Minibinder design against a stress responsive A/B barrel domain protein

The chemical problem at this site is that nonpolar and charged side chains share one surface. The target, a stress responsive A/B barrel domain protein from Planctomycetia, presents a helical stretch in which valine, leucine and isoleucine lie beside glutamate and lysine, followed by a tryptophan-bearing loop and a strand. Covering nonpolar groups is generally favorable, whereas taking water away from nearby charges has a cost.

Target sequence: MKNRSRQITIAAALFAAFVVAIQYSDRPHAEEKESGSMIVHDVYFTLKDDSAQEQQRLVDACKKYLQDHPGVVFFAAGLRVPDFKREVNDQNFHVGLHVIFDSRKAHDDYQVAPKHLQFIEECKGNWDKVRVFDTVAEK

Starting binder sequence: QRLSLADRILRLARRDPSLRRLIAEAARDGIDVVLELAQAKDPKNRERLKEFARKYRGSASPEARAVFEEFLRE

Here is the predicted structure of the unmutated complex.
């Protein structure tokens, strides 16, 4: 059985990592008391058809659909740098997407925003693997 | 056209704010609908999306509920 549940568990664990702010949110206002924390949202895509044209098409779609959302304070999308091959340079992706949100709320709103859903609908057919790393950034 | 449940949910959610709110609520309840929409090829995607449909059909708009009920009957 594919270990899909680890990805869902990791996402739930990331929510649990905000345990002080949002654990069993019986006080919705408490979450926003700590709204100064930024969320760094890093995504690495591997494509089924990994031609240069398809890689660039995904980069262009990221820019078209994902950069203009409330609370985004940094946005970058692009190709893996082909000649960075140190042992610690992971080679197993084609496109990187990097978004920094000024709050947890901005990240959560982005996840369900119509443009983000349109991006998924238009692009997911060529995704082989999507890896997501979400970090609470200290200011 | 015979669209997958994932594609039908994506298209409806783009224009249905109440459905988007249910998707956000489901994530807090441990059903990452956005992840399942992004990984539509996985056979388990259908079962996770049906779990979402089953749990939230009572809160859904009439249009969203009709989509949910259709898939739950099959």
């Amino acid at each position: 059985m594919k270990n899909r549940s680890r990805q869902i568990t990791i996402a739930a664990a990331l929510f649990a990592a905000f345990v002080v702010a949002i654990q069993y949110s019986d006080r919705p206002h408490a979450e926003e008391k700590e709204s100064g924390s930024m969320i760094v949202h890093d995504v690495y895509f591997t494509l089924k058809d990994d031609s240069a044209q398809e890689q660039q098409r995904l980069v262009d779609a990221c820019k078209k659909y994902l950069q203009d959302h409330p609370g985004v304070v940094f946005f970058a999308a692009g190709l893996r740098v082909p000649d960075f091959k140190r042992e610690v340079n992971d080679q197993n992706f084609h496109v990187g997407l990097h978004v920094i949100f000024d709050s947890r709320k901005a990240h959560d709103d982005y996840q369900v925003a119509p443009k983000h859903l349109q991006f998924i609908e238009e692009c997911k057919g060529n995704w082989d693997k999507v890896r997501v790393f979400d970090t609470v950034a200290e200011k | 056209q015979r669209l997958s449940l994932a594609d039908r949910i994506l298209r409806l959610a783009r224009r249905d704010p109440s459905l988007r709110r249910l998707i956000a609520e489901a994530a807090r309840d441990g059903i990452d609908v956005v992840l399942e929409l992004a990984q539509a090829k996985d056979p388990k995607n259908r079962e996770r999306l049906k779990e979402f449909a089953r749990k939230y059909r009572g809160s859904a708009s009439p249009e969203a509920r009709a989509v949910f009920e259709e898939f739950l009957r099959e």

All structures and binding effects described here are computed, and none is measured. The binder is a helical protein of 74 residues, so residues numbered above 100 always belong to the target. Each candidate is built from and compared with the parent, the best design up to that point.

1. R14M replaces an arginine in binder helix 1 that lies against target L117 and Q118 and forms a salt bridge with E121. Taken on its own, R14M appears to favor binding in the prediction and is carried forward. Methionine keeps both packing contacts and rests against E121 without the bridge, suggesting that nonpolar coverage matters more here than charge. Elsewhere, the backbone of binder L37 gains a hydrogen bond to K124, while A38 leaves W127.

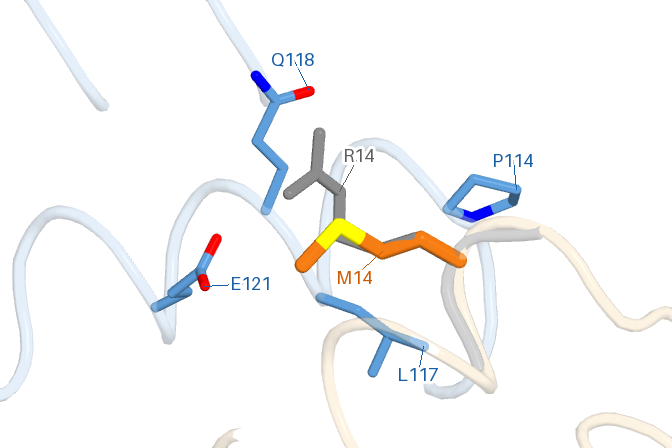
R14M beside target P114, L117, Q118 and E121, with the old side chain gray, the new one orange and target residues blue. Throughout, dashed lines are the polar contacts of just the one model drawn; a bond that most other predictions lack is treated as absent in the text.

2. L35M in helix 3 comes with Q39F and K41D in the following loop, where none of the old residues touches the target steadily. This variant is expected to bind more tightly than the parent, and all three substitutions are kept. M35 reaches target V130, F39 covers W127 and V130, and D41 makes no lasting contact. Binder V34 and A38 meet L117 and K124 respectively, although the L37 hydrogen bond disappears. The added nonpolar contact plausibly explains the gain, but this candidate cannot divide the credit.

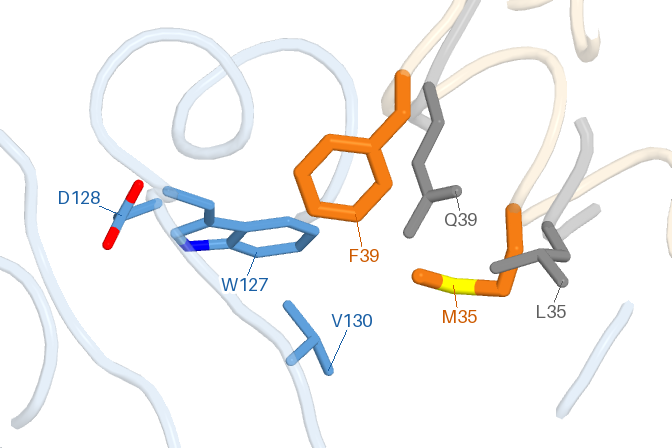
Q39F and L35M with target W127, D128 and V130.

3. D7L, L10I and F39L alter an aspartate paired with target K124, a helix 1 leucine against L117, E121 and K124, and the ring over W127 and V130. The modelled interface binds far worse. L7 touches E121 and K124 but cannot form a salt bridge, I10 keeps the same partners, and L39 holds only V130. Losing the bridge and the ring's contact with W127 could both contribute.

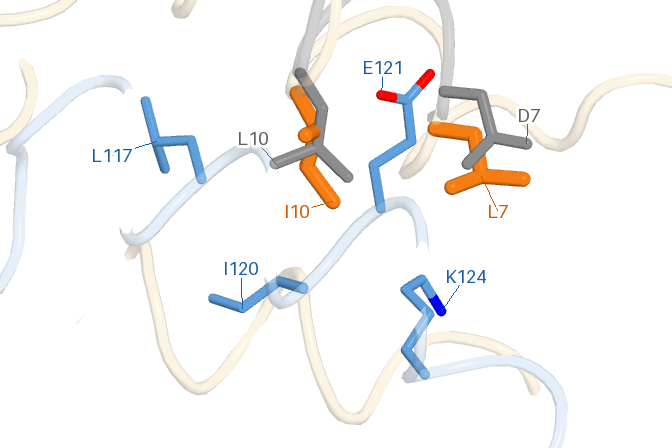
L10I and D7L with target L117, I120, E121 and K124.

4. S59D adds a charge in helix 4, where serine has no stable target contact. Under this substitution, interaction with the target is predicted to be essentially unaffected, and the parent stays. Aspartate does not engage the target either, which probably explains the tolerance, although binder V34 loses touch with L117.

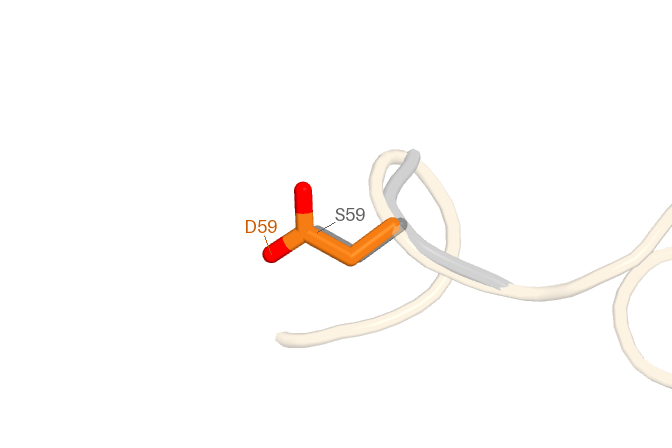
S59D, with the old binder laid onto the new pose and no target residue near enough to draw.

5. R11N, A13E and R20E replace the arginine bridged to target E121, an alanine grazing L117, and a helix 2 arginine lying along V112, P114 and L117. Taken together, they appear to disfavor predicted binding strongly and are dropped. No reliable pose emerges, so new contacts cannot be assigned. Removing two positive charges and adding two negative ones may suit a surface bearing E121 poorly.

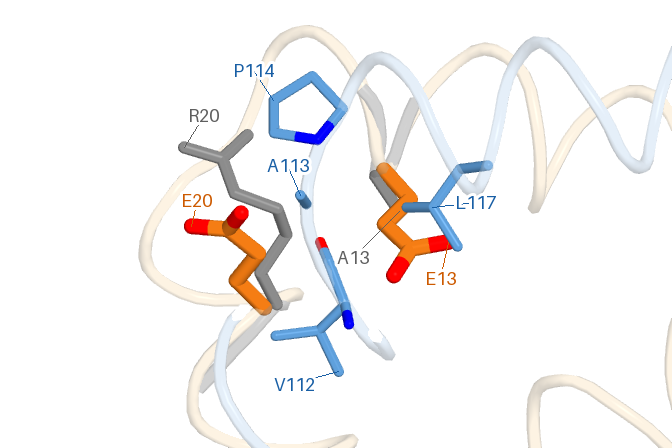
R20E and A13E, laid onto the earlier design's pose, with target V112, A113, P114 and L117.

6. F39G removes the loop side chain that covers target W127 and V130. The variant is expected to bind less tightly than the parent, so F39 stays. Glycine makes no steady contact, and binder A38 also comes away from K124. As a lone substitution, this directly supports a contribution from phenylalanine, probably through packing, though glycine may also loosen the loop.

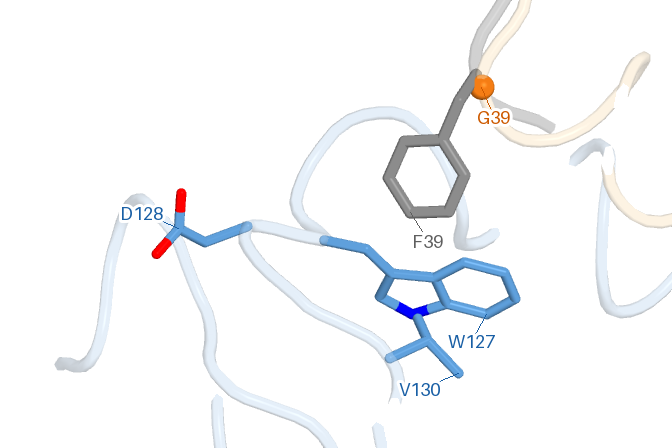
F39G with target W127, D128 and V130.

7. L37F enlarges a helix 3 residue that only brushes target K124, while F39T replaces the ring on W127 and V130. For this candidate, the computed interface binds much worse. F37 remains marginal and T39 has no lasting partner. Threonine is probably too short to replace the ring, and a phenylalanine at position 37 does not seem to compensate.

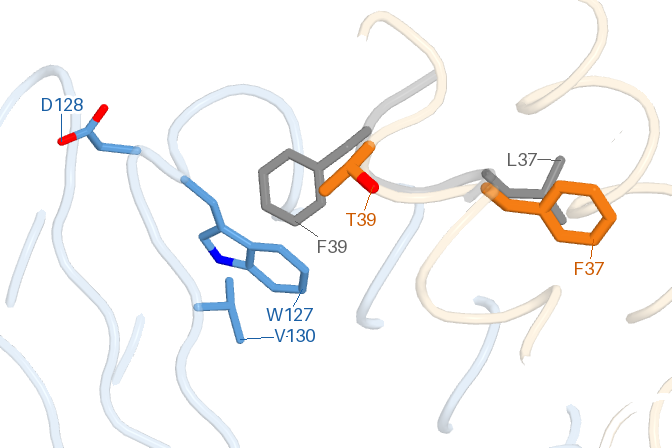
F39T and L37F with target W127, D128 and V130.

8. L3F changes a loop residue with no steady target contact, and F39Y adds a hydroxyl to the ring on W127 and V130. Under this pair, interaction is predicted to be strongly disfavored. The pose shifts: Y39 touches V130 and hydrogen-bonds to its backbone, but both it and binder A38 lose W127. Satisfying the hydroxyl may draw the ring out of place, although an effect of L3F cannot be excluded.

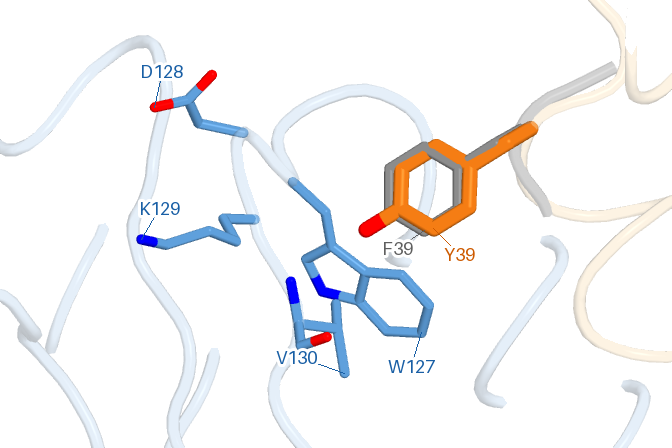
F39Y with target W127, D128, K129 and V130.

9. M14G, V34F and F39E change the methionine against target L117, Q118 and E121, the valine against L117, and the ring against W127 and V130. As a set, they appear to disfavor binding heavily in the prediction. The binder cannot be placed with confidence, so contacts offer no explanation. A helix weakened by glycine, crowding at position 34 and a charge facing nonpolar groups are all possible causes.

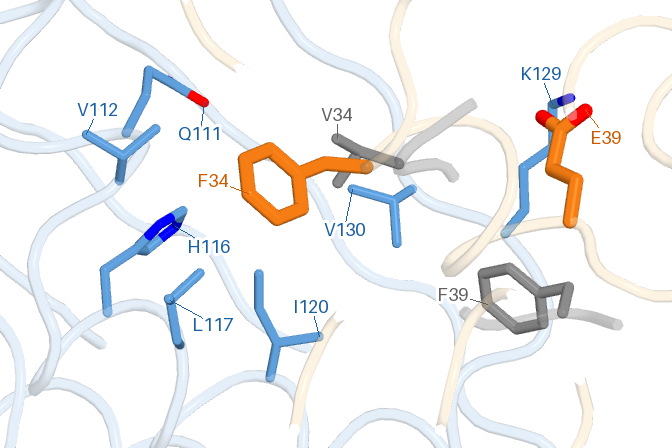
V34F and F39E with target residues including V112, L117, I120 and V130.

10. R20L puts leucine in place of the helix 2 arginine that spans target V112, P114 and L117. The variant is expected to bind far less tightly than the parent. Leucine reaches only V112, and binder I23 loses its own contact with that valine. Arginine has no salt bridge here, so its value probably lies in a long side chain that can stretch across the patch.

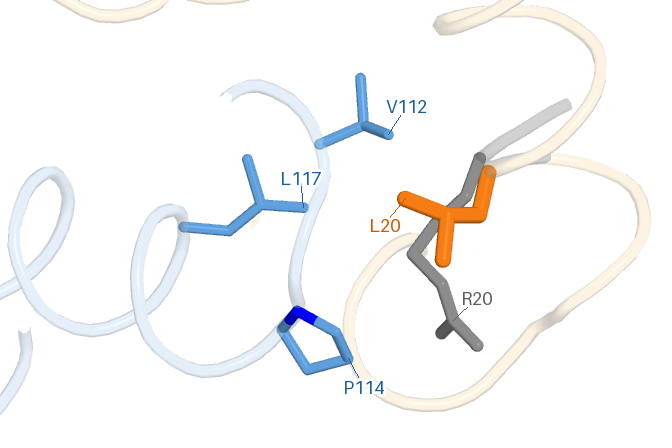
R20L with target V112, P114 and L117.

11. R11Y and I23Y replace the arginine paired with target E121 and the helix 2 isoleucine resting on V112. The interface is predicted to bind far worse, and no dependable pose is found. The lost charge pair or excess bulk beside V112 could be responsible, but the two effects are not separated.

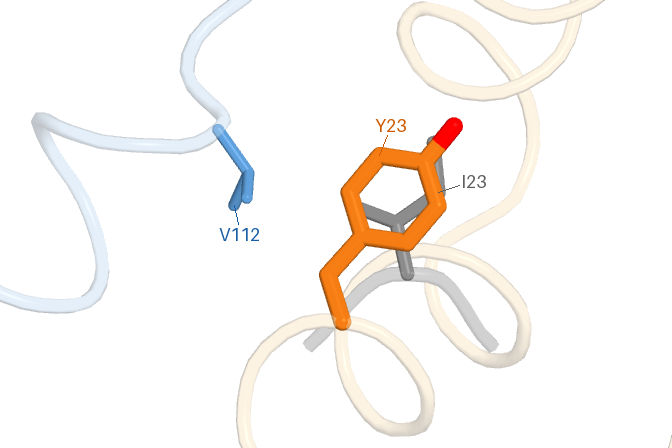
I23Y with target V112.

12. A13L enlarges a helix 1 alanine that just reaches target L117. Under this substitution, the modelled interaction is strongly disfavored. Leucine makes the same glancing contact, so the contacts do not explain the result. One possibility is that the larger side chain disturbs packing within the binder.

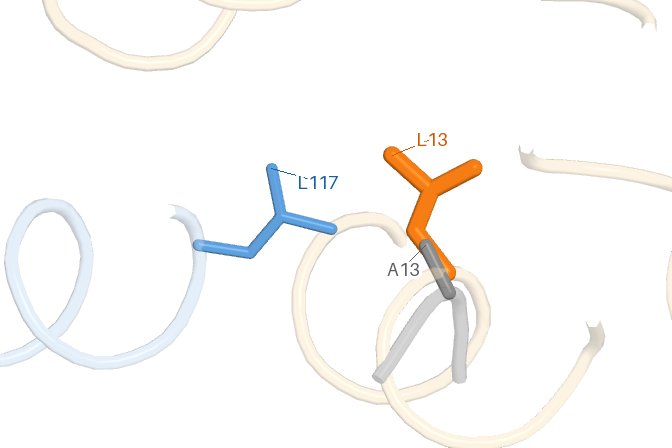
A13L with target L117.

13. L10F introduces a ring where leucine sits against target L117, E121 and K124. Taken on its own, it appears to weaken predicted binding greatly. F10 touches L117, I120 and E121 but gives up K124, and binder A38 loses W127. The ring may be too bulky to let helices 1 and 3 both settle against the target.

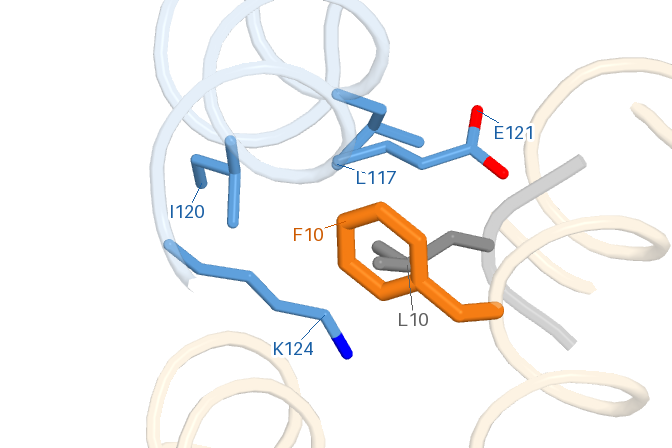
L10F with target L117, I120, E121 and K124.

14. L37W and A38E alter neighbors in helix 3, a leucine skimming target K124 and an alanine tucked against K124 and W127. This variant is expected to bind much less tightly than the parent. E38 forms a salt bridge with K124, but the pose moves, W37 finds no stable partner, and binder F39 loses both W127 and V130. The added bulk seems to displace packing that is worth more than the new bridge.

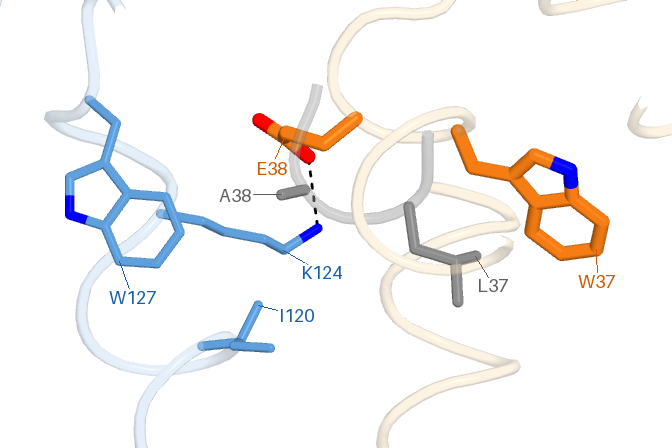
A38E and L37W with target I120, K124 and W127.

15. L12I in helix 1 and S18N in helix 2 change residues without steady target contacts. For this candidate, the computed interface binds better, and it becomes the parent. Neither new residue engages the target, and binder V34 loses L117, so the contacts leave the gain unexplained. An indirect effect on how the helices sit is possible, from either substitution or both.

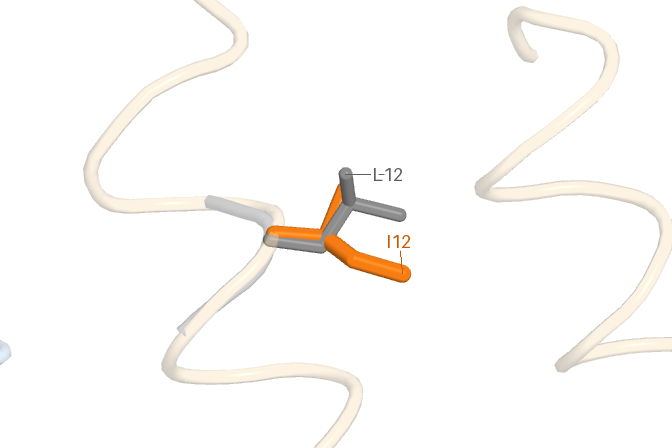
L12I, with no target residue near enough to draw.

16. D7E lengthens the aspartate that pairs with target K124 near the like-charged E121, and F39Y modifies the ring on W127 and V130. Under this pair, interaction is predicted to be strongly disfavored, and the parent stays. E7 loses the bridge and only grazes E121 and K124. Y39 keeps W127 and V130, adds K129 and hydrogen-bonds to the V130 backbone. The missing bridge is a plausible cause, but the cost of partly burying a hydroxyl may also count.

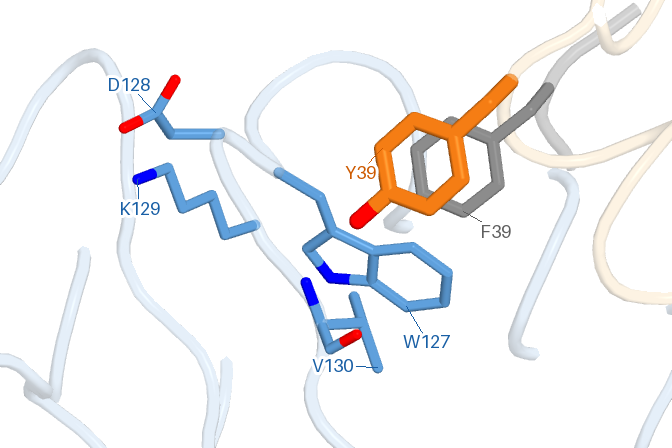
F39Y with target W127, D128, K129 and V130.

The best design is candidate 15, which carries L12I, R14M, S18N, L35M, Q39F and K41D. It is predicted to bind far better than the starting design, and its interface is modelled with confidence.

Final binder sequence: QRLSLADRILRIAMRDPNLRRLIAEAARDGIDVVMELAFADDPKNRERLKEFARKYRGSASPEARAVFEEFLRE

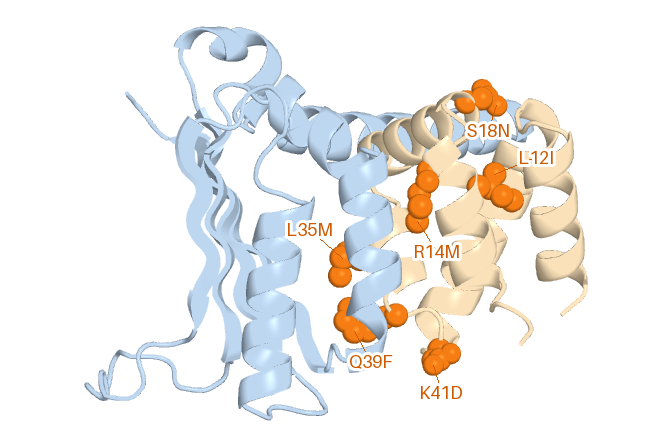
The final complex, with the target pale blue, the binder pale orange and side chains that differ from the start as orange spheres.

The predictions favor a binder that covers both the target's helical face and the neighboring W127 and V130 patch. On the helical face, single substitutions support leucine over phenylalanine at binder position 10, methionine over arginine at 14, and the long arginine over leucine at 20, all touching target L117. On the other patch, phenylalanine at 39 is favored, accompanied by M35 and a small A38. Every candidate that replaces F39 fares worse, although only glycine is tested alone.

The favored design also retains salt bridges from binder D7 to target K124 and from binder R11 to target E121, with nonpolar I23 and A24 on V112 and V34 on I120. None of these is tested in isolation, and neither are I12 and N18, which are best kept as a pair. The predictions argue against extra bulk at positions 10 and 13 and, less directly, at 23, 34, 37 and 38. They also argue against giving up the packing on target W127 for a new hydrogen bond or salt bridge.